# Fitting a minibinder to a GreA/GreB family elongation factor

How does a small protein hold a surface where greasy side chains lie beside acidic ones? Burying the first is favourable, but burying the second means replacing the water around their charges. That is the problem posed by our target, a GreA/GreB family elongation factor from Chthoniobacter.

Target sequence: MSKAFTRESDDSGEEAALSRASTLPSGARNRMTVDGAERLQKELAVLADQKAQLEETGEGEISRDELRRVTSRMQALSQRLADAEVIAISESRGDEVRFGMFVTIRDAGGVEDEYRIVGVDEVDLEAGWISWLSPLAQAIVGRKIGDVVQFQAPAGEKKLHIVAVRPPS

Starting binder, 64 residues: MRRRRRRRDDDDELMAEFRSWVRDRFLPPGYEPPDDEVLDFFSPRERRAAWRRFMRRERAKRRR

The two are predicted to dock like this:
């Protein structure tokens, strides 16, 4: 679909607002998972191909607008990669909750849920990916399988059990 | 609250718990909206996904 409608108009607006609202605290690092960085690099390669095609064949006002949008997105993604501290997972810490890991937590009711600790640009509610800076992630990073963690929430203190930790596949 | 019926008060309490649960997990760092704006940050699709995760936990508590 060479000229198919893109879905970026609404997502771009939300993403831009999210970026403004998600400004990192002073001194905080912009951590990114290895697979997150790889996804951005692949997107940049796709955009580079699109840019080259528009430069070779495109003419007129519509093509110039599209070229500007592609170029602007490439610049934004390149900046995110340049600012990112890409964190690889160490094999020697297989039982410890670390950045990039999937962690299964059991609450006091016995219910288990799995989360993944990721960078602020990688948060995904459907997948259960939480920022390493979120209150939950801050409470569990550095803990090991078998640990019981006291987590302070507005509704009161909660006990969480670290049940499993696994690297991304 | 006292101005609501008992059943509506239980639903409001559940929604307050949901908003707190979302706040602890998914809001960007440094962004601290009022409770009634927490969910506005997310798309309808994201809210539904978060709700499904939250309610799976709540239903399991009752059945255990």
């Amino acid at each position: 679909m060479s000229k198919a409608f893109t879905r970026e108009s609404d997502d771009s607006g939300e993403e831009a607002a999210l970026s403004r609202a998600s400004t990192l605290p002073s001194g905080a690092r912009n951590r990114m998972t290895v697979d997150g960085a790889e996804r951005l690099q692949k997107e940049l390669a796709v955009l580079a191909d699109q840019k080259a095609q528009l430069e070779e064949t495109g003419e007129g006002e519509i093509s110039r607008d599209e070229l500007r949008r592609v170029t602007s997105r490439m610049q934004a993604l390149s900046q995110r990669l340049a600012d990112a501290e890409v964190i690889a997972i160490s094999e020697s810490r297989g039982d410890e909750v670390r950045f990039g890991m999937f962690v299964t937590i059991r609450d006091a009711g016995g219910v288990e849920d799995e989360y993944r600790i990721v960078g602020v640009d990688e948060v995904d509610l459907e997948a259960g990916w939480i920022s390493w800076l979120s209150p939950l992630a801050q409470a569990i990073v550095g803990r090991k399988i078998g640990d019981v963690v006291q987590f302070q929430a507005p509704a009161g203190e909660k006990k969480l059990h670290i049940v499993a930790v696994r690297p991304p596949s | 609250m006292r101005r609501r019926r008992r059943r509506r008060d239980d639903d409001d309490e559940l929604m307050a718990e949901f908003r707190s649960w979302v706040r602890d997990r998914f809001l960007p760092p440094g962004y601290e909206p009022p409770d009634d704006e927490v969910l506005d940050f997310f798309s309808p699709r994201e809210r539904r996904a978060a709700w499904r995760r939250f309610m799976r936990r709540e239903r399991a508590k009752r059945r255990r």

Every structure and outcome here is a computed prediction, and nothing is measured in an assay. Each trial makes replacements in the incumbent, the best binder so far, and is compared with it.

## The first two helices and their connecting loop

Q: In trial 1, binder Arg8 has no steady contact, while Asp24 touches target Phe151 and bonds backbone to backbone with target Leu136. Does R8V/D24L improve predicted affinity?

A: No, it is about equal, so the incumbent stays. Val8 makes no steady contact either. Leu24 adds target Pro135 and Ala153 and keeps the backbone bond, which may matter more than the side chain.

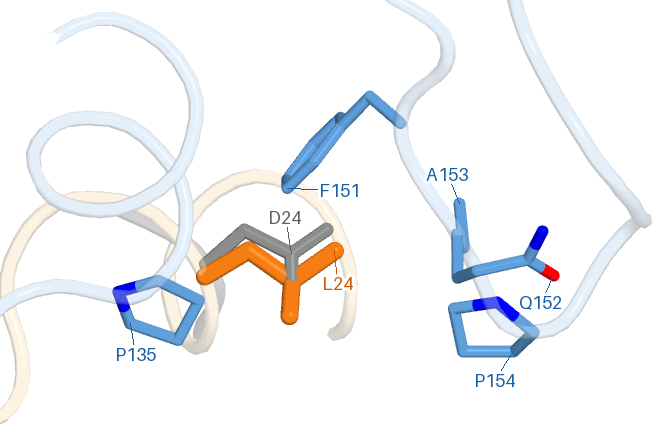
D24L near target Pro135, Phe151 and Ala153, with the old side chain gray, the new one orange and target residues blue. The close-ups each come from a single predicted structure, whose polar contacts are dashed; the text goes by what most predictions agree on, which may be fewer bonds.

Q: Binder Phe41 has no steady partner on the target. In trial 2, does F41H make a weaker binder?

A: Not weaker, just equivalent in the prediction, and it is not kept. His41 finds no partner either, so in this pose its chemistry probably counts for little.

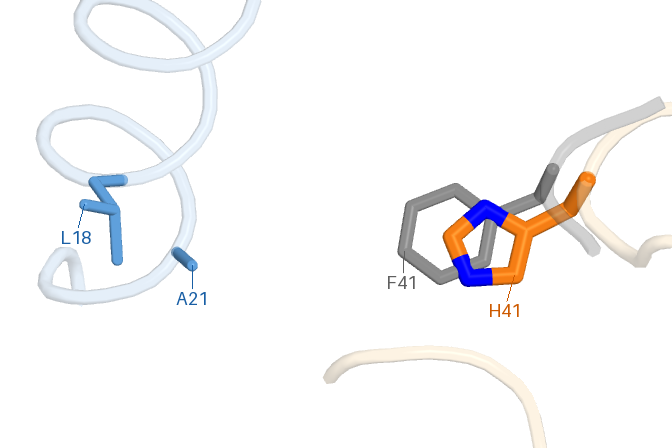
F41H with target Leu18 and Ala21.

Q: Binder Pro29 rests on target Pro25, Val120 and Leu133. Binder Arg57 touches target Val111 and pairs with Asp107, but lies near the target's positive Lys158. How does trial 3, P29A/R57L, affect recognition?

A: Predicted recognition improves, and both replacements enter the incumbent. The pose shifts: Ala29 forms a backbone hydrogen bond with target Leu133 and touches Pro135, while Leu57 lies against target Val111 and Asp113. Binder Arg25 gains backbone bonds to target Ser131 and Ser134. Alanine offers an amide hydrogen that proline lacks, and leucine removes a charge repulsion; either could help.

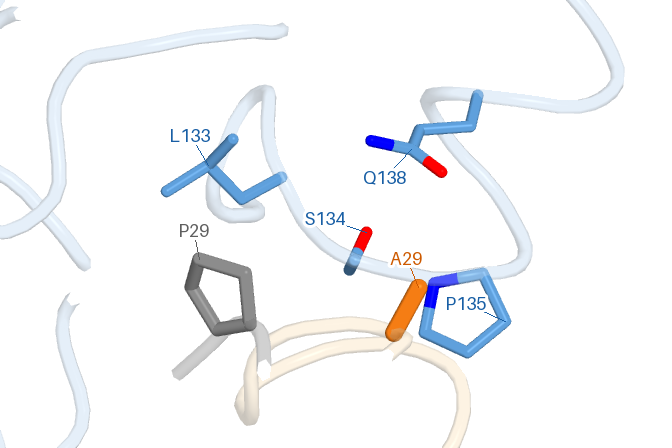
P29A near target Leu133 and Pro135, with the old binder laid onto the new pose.

## Helix 3 and its flanking loops

Q: Binder Ala50 touches target Leu125, and Arg53 forms a salt bridge with target Asp113 and hydrogen bonds to the backbone of Glu114 and Glu126. Does trial 4, A50I/R53H, favour binding or disfavour it?

A: It strongly disfavours predicted binding, and no reliable pose emerges. Isoleucine may crowd a tight spot, or histidine may lack arginine's reach and charge.

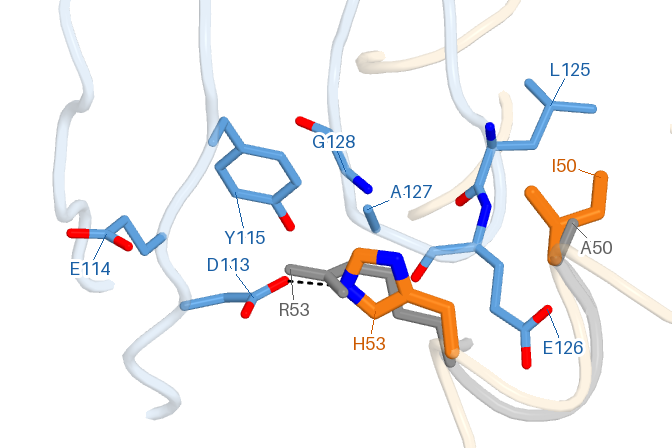
A50I/R53H with target Asp113, Glu114, Leu125 and Glu126.

Q: Binder Ser43 touches target Ser12, and Lys61 sits near target Lys158. Does trial 5, S43T/K61A, give better affinity?

A: No, computed affinity is about equal, and the incumbent stands. Thr43 meets target Ala16, and Ala61 grazes target Val111. Any relief of repulsion may be offset as binder Phe41, which the incumbent now holds against the target, loses Ser19 and Arg20.

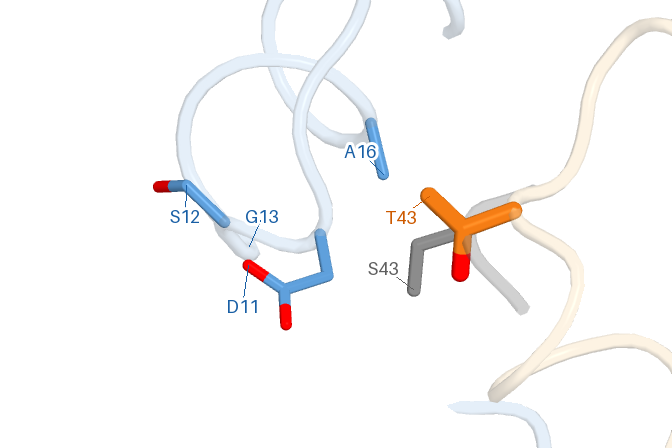
S43T near target Ser12 and Ala16.

Q: Trial 6 returns to binder Ala50, against target Leu125, along with Arg52, which only brushes target Glu126. Does A50D/R52A weaken binding?

A: Yes, the predicted binder is much weaker. Asp50 still touches Leu125, Ala52 has no steady contact, and binder Arg25 loses its backbone bond to target Ser131. A carboxylate pressed against leucine is plausibly costly, though the lost positive charge may contribute.

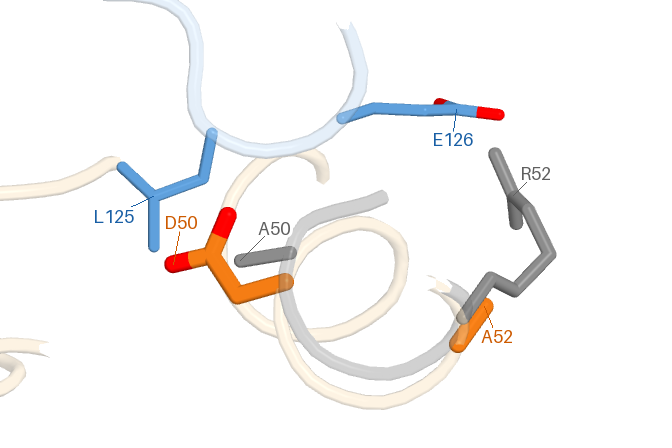
A50D/R52A beside target Leu125 and Glu126.

Q: Binder Arg53 pairs with target Asp113, and Arg64 hydrogen bonds to the backbone of target Gly109. What does trial 7, R53D/R64L, do to recognition?

A: Modelled recognition suffers badly. The pose shifts, and neither new residue holds a contact. Asp53 is probably repelled by this acidic patch, although losing Arg64 could also matter.

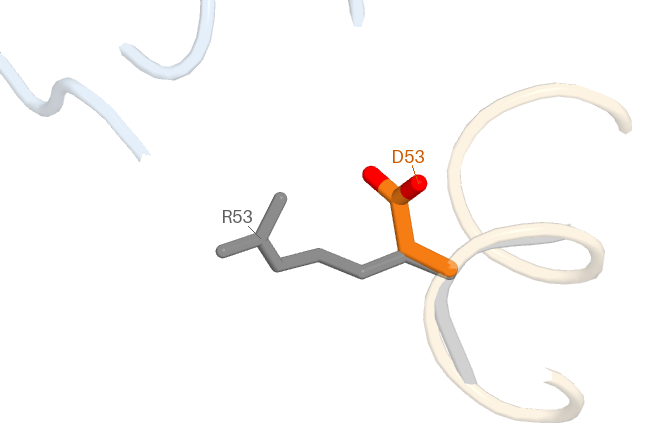
R53D, with the old binder laid onto the new pose and no target residue close enough to draw.

## Helix 2 and the end of helix 1

Q: In the present pose, binder Phe41 lies against target Ser19, Arg20 and Thr23, with a backbone hydrogen bond to Arg20. Does F41H, repeated as trial 8, favour binding or disfavour it?

A: The prediction favours it, and His41 joins the incumbent. It keeps the Arg20 bond and adds a hydrogen bond to target Ser19. A polar ring seems to suit these polar neighbours, which were out of reach in trial 2. The worth of a replacement depends on the pose.

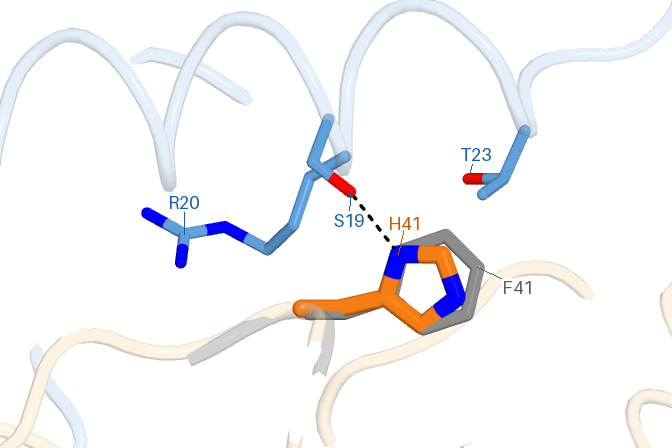
F41H among target Ser19, Arg20 and Thr23.

Q: Binder Arg25 hydrogen bonds to target Tyr115 and Ser134 and lies along Ile130 and Leu136, while binder Leu57 touches target Asp113. Does trial 9, R25Y/L57R, raise affinity?

A: No, predicted affinity is far poorer. Tyr25 reaches target Phe151 but loses Ile130 and the Tyr115 hydrogen bond. Arg57 touches target Val111, and binder His41 lets go of target Ser19. A rigid ring may be a poor substitute for arginine's flexible stem and polar tip, but two replacements share the blame.

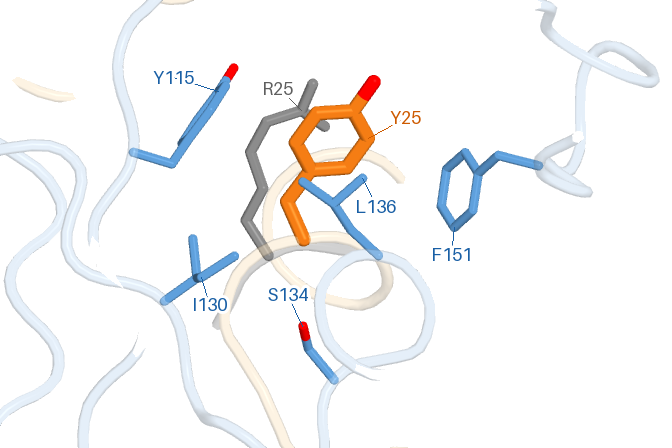
R25Y among target Tyr115, Ile130, Leu136 and Phe151.

Q: Binder Phe26 rests on target Val123, Leu125 and Ile130. In trial 10, does F26P make a weaker binder?

A: Yes, far weaker in the model, which finds no convincing pose. Proline probably leaves this hydrophobic patch uncovered and may distort the end of helix 1.

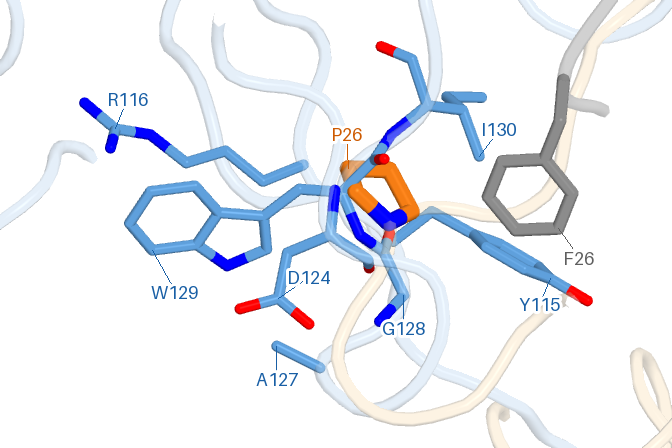
F26P laid onto the earlier design's pose, near target Tyr115, Trp129 and Ile130.

## Around the rim and the central loop

Q: Binder Pro33 has no steady contact, and Lys61 now touches target Val111. How does trial 11, P33I/K61A, affect recognition?

A: Predicted recognition looks essentially the same, so neither is kept. Ile33 stays off the target and Ala61 skims Val111, suggesting that both positions are peripheral.

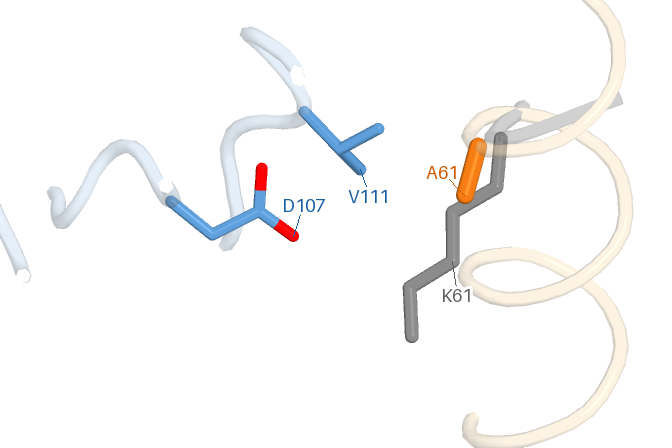
K61A near target Asp107 and Val111.

Q: Binder Ala29 bonds to the backbone of target Leu133 and touches Pro135. Does trial 12, A29F, favour binding or disfavour it?

A: It disfavours computed binding. Phe29 keeps both contacts, so they do not explain the loss, but the ring brings no new partner for its bulk.

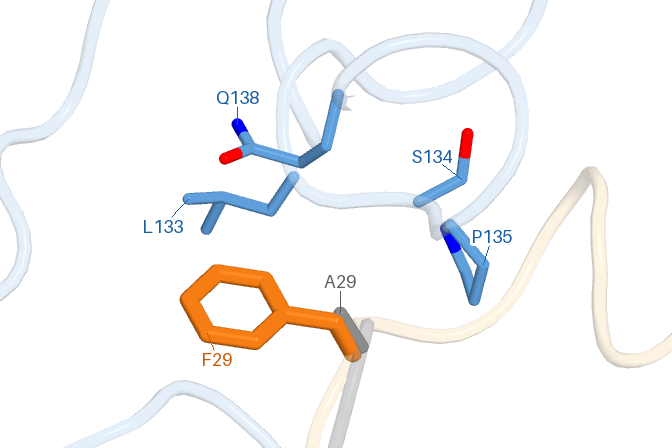
A29F beside target Leu133 and Pro135.

Q: Binder His41 hydrogen bonds to target Ser19, and Arg52 now forms a salt bridge with target Glu126. Does trial 13, H41F/R52G, give better affinity?

A: No, predicted affinity is poorer. Phe41 returns to its earlier packing without the Ser19 bond, and Gly52 has no steady contact. Trial 8 suggests that the first change costs something; the lost salt bridge and glycine's poor helix propensity may add to it.

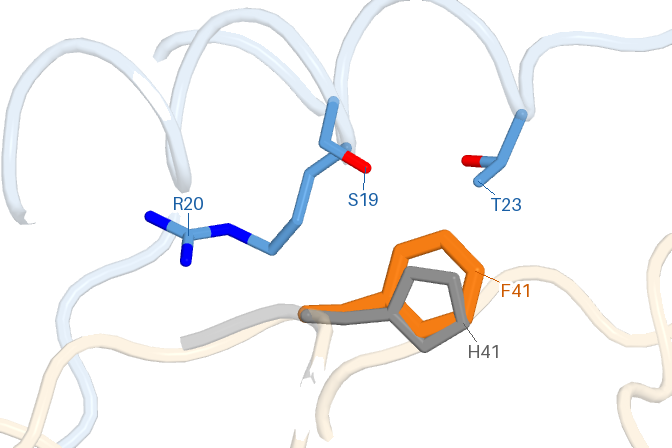
H41F among target Ser19, Arg20 and Thr23.

Q: Trial 14 revisits binder Arg25, on target Tyr115, Ile130 and Leu136, and His41, bonded to target Ser19 and Arg20. Does R25H/H41Y weaken binding?

A: Yes, greatly, by prediction. His25 keeps the Tyr115 hydrogen bond but, like Tyr25, loses Ile130. Tyr41 merely leans on Arg20, with both hydrogen bonds gone. Histidine may be too short at 25, and tyrosine too long at 41.

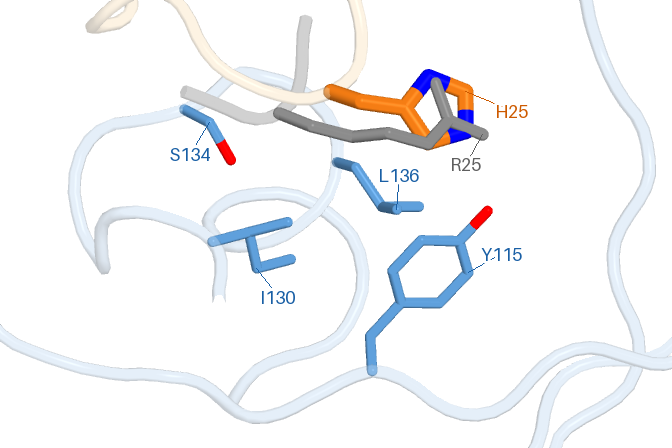
R25H among target Tyr115, Ile130 and Leu136.

## The start of helix 3

Q: Binder Arg45 has no steady contact in the incumbent. What does trial 15, R45K, do to recognition?

A: Modelled recognition is essentially unchanged, and Arg45 stays. Lysine keeps the charge and likewise finds no partner, which probably explains the tie.

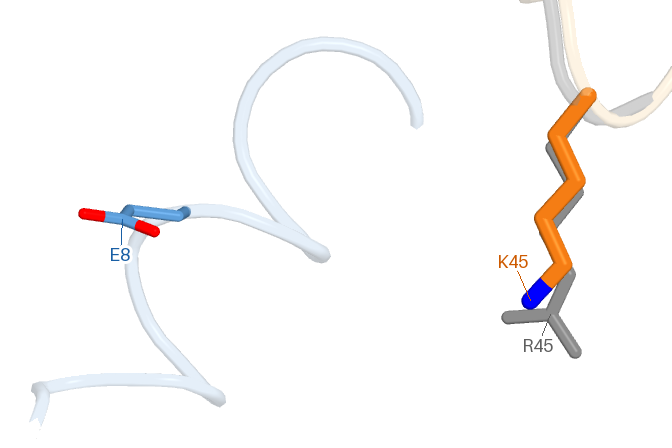
R45K with target Glu8.

Q: Binder Glu46 forms a salt bridge with target Arg20 and touches Leu125, while Lys61 touches target Val111. Does trial 16, E46Y/K61D, favour binding or disfavour it?

A: The prediction strongly disfavours it. Tyr46 meets target Lys3, Leu18 and Leu125, but the salt bridge goes, as do both hydrogen bonds of binder His41. Asp61 grazes target Gly109 and Val111. Extra packing apparently cannot replace the polar network, though a new negative charge near the acidic patch may also hurt.

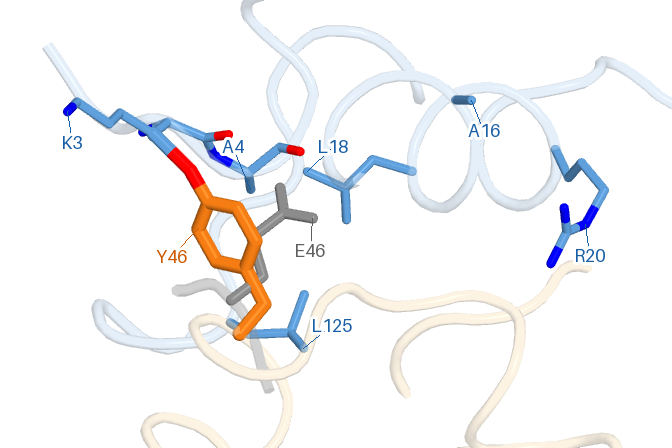
E46Y among target Lys3, Leu18, Arg20 and Leu125.

Q: Binder Phe42 and Glu46 both contact target Arg20 and Leu125. Does trial 17, F42N/E46G, improve affinity?

A: No, predicted affinity is poorer. Asn42 only brushes target Glu15, and Gly46 holds nothing. The pose shifts and binder Phe26 leaves target Ile130, suggesting that the original pair helps seat the binder.

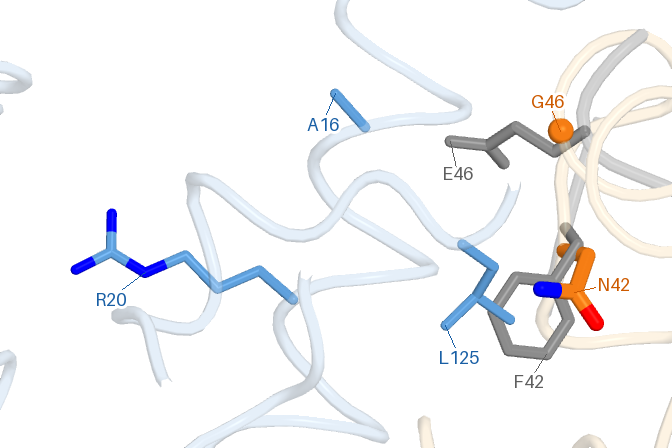
F42N/E46G near target Ala16, Arg20 and Leu125.

## The whole interface

The best design is the incumbent from trial 8, carrying P29A/F41H/R57L. It is predicted to bind better than the start, with a confidently modelled interface.

Final sequence: MRRRRRRRDDDDELMAEFRSWVRDRFLPAGYEPPDDEVLDHFSPRERRAAWRRFMRLERAKRRR

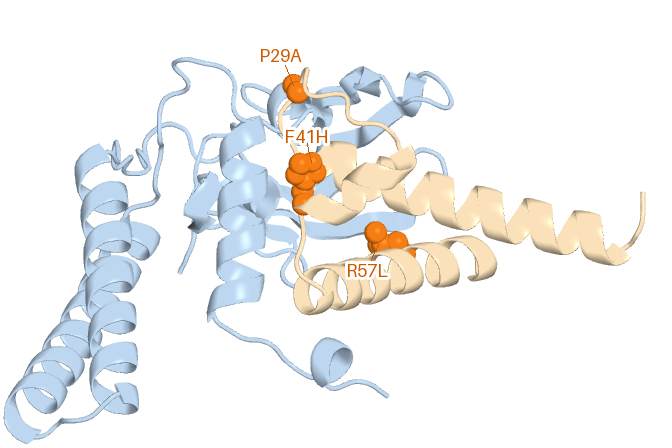
The final complex, with the target pale blue, the binder pale orange and side chains that differ from the start as orange spheres.

What does this target want? At the hydrophobic centre, the predictions favour binder Phe26 over target Val123, Leu125 and Ile130, and the long Arg25 reaching target Tyr115 and Ile130. They favour a small residue at binder position 29, its backbone bonded to target Leu133, and a small, uncharged one at 50, against target Leu125.

Around that centre, they favour matched polar chemistry: binder Arg53 and Arg52 facing target Asp113 and Glu126, binder Glu46 and Phe42 meeting target Arg20, and binder His41 bonding to target Ser19. Leucine accompanies the gain at binder position 57. Much of this evidence comes from paired replacements, so individual roles remain inferences.

The predictions argue against rings at binder position 25, proline at 26, bulk at 29, acids at 50 or 53, and giving up the salt bridges, even for extra hydrophobic packing.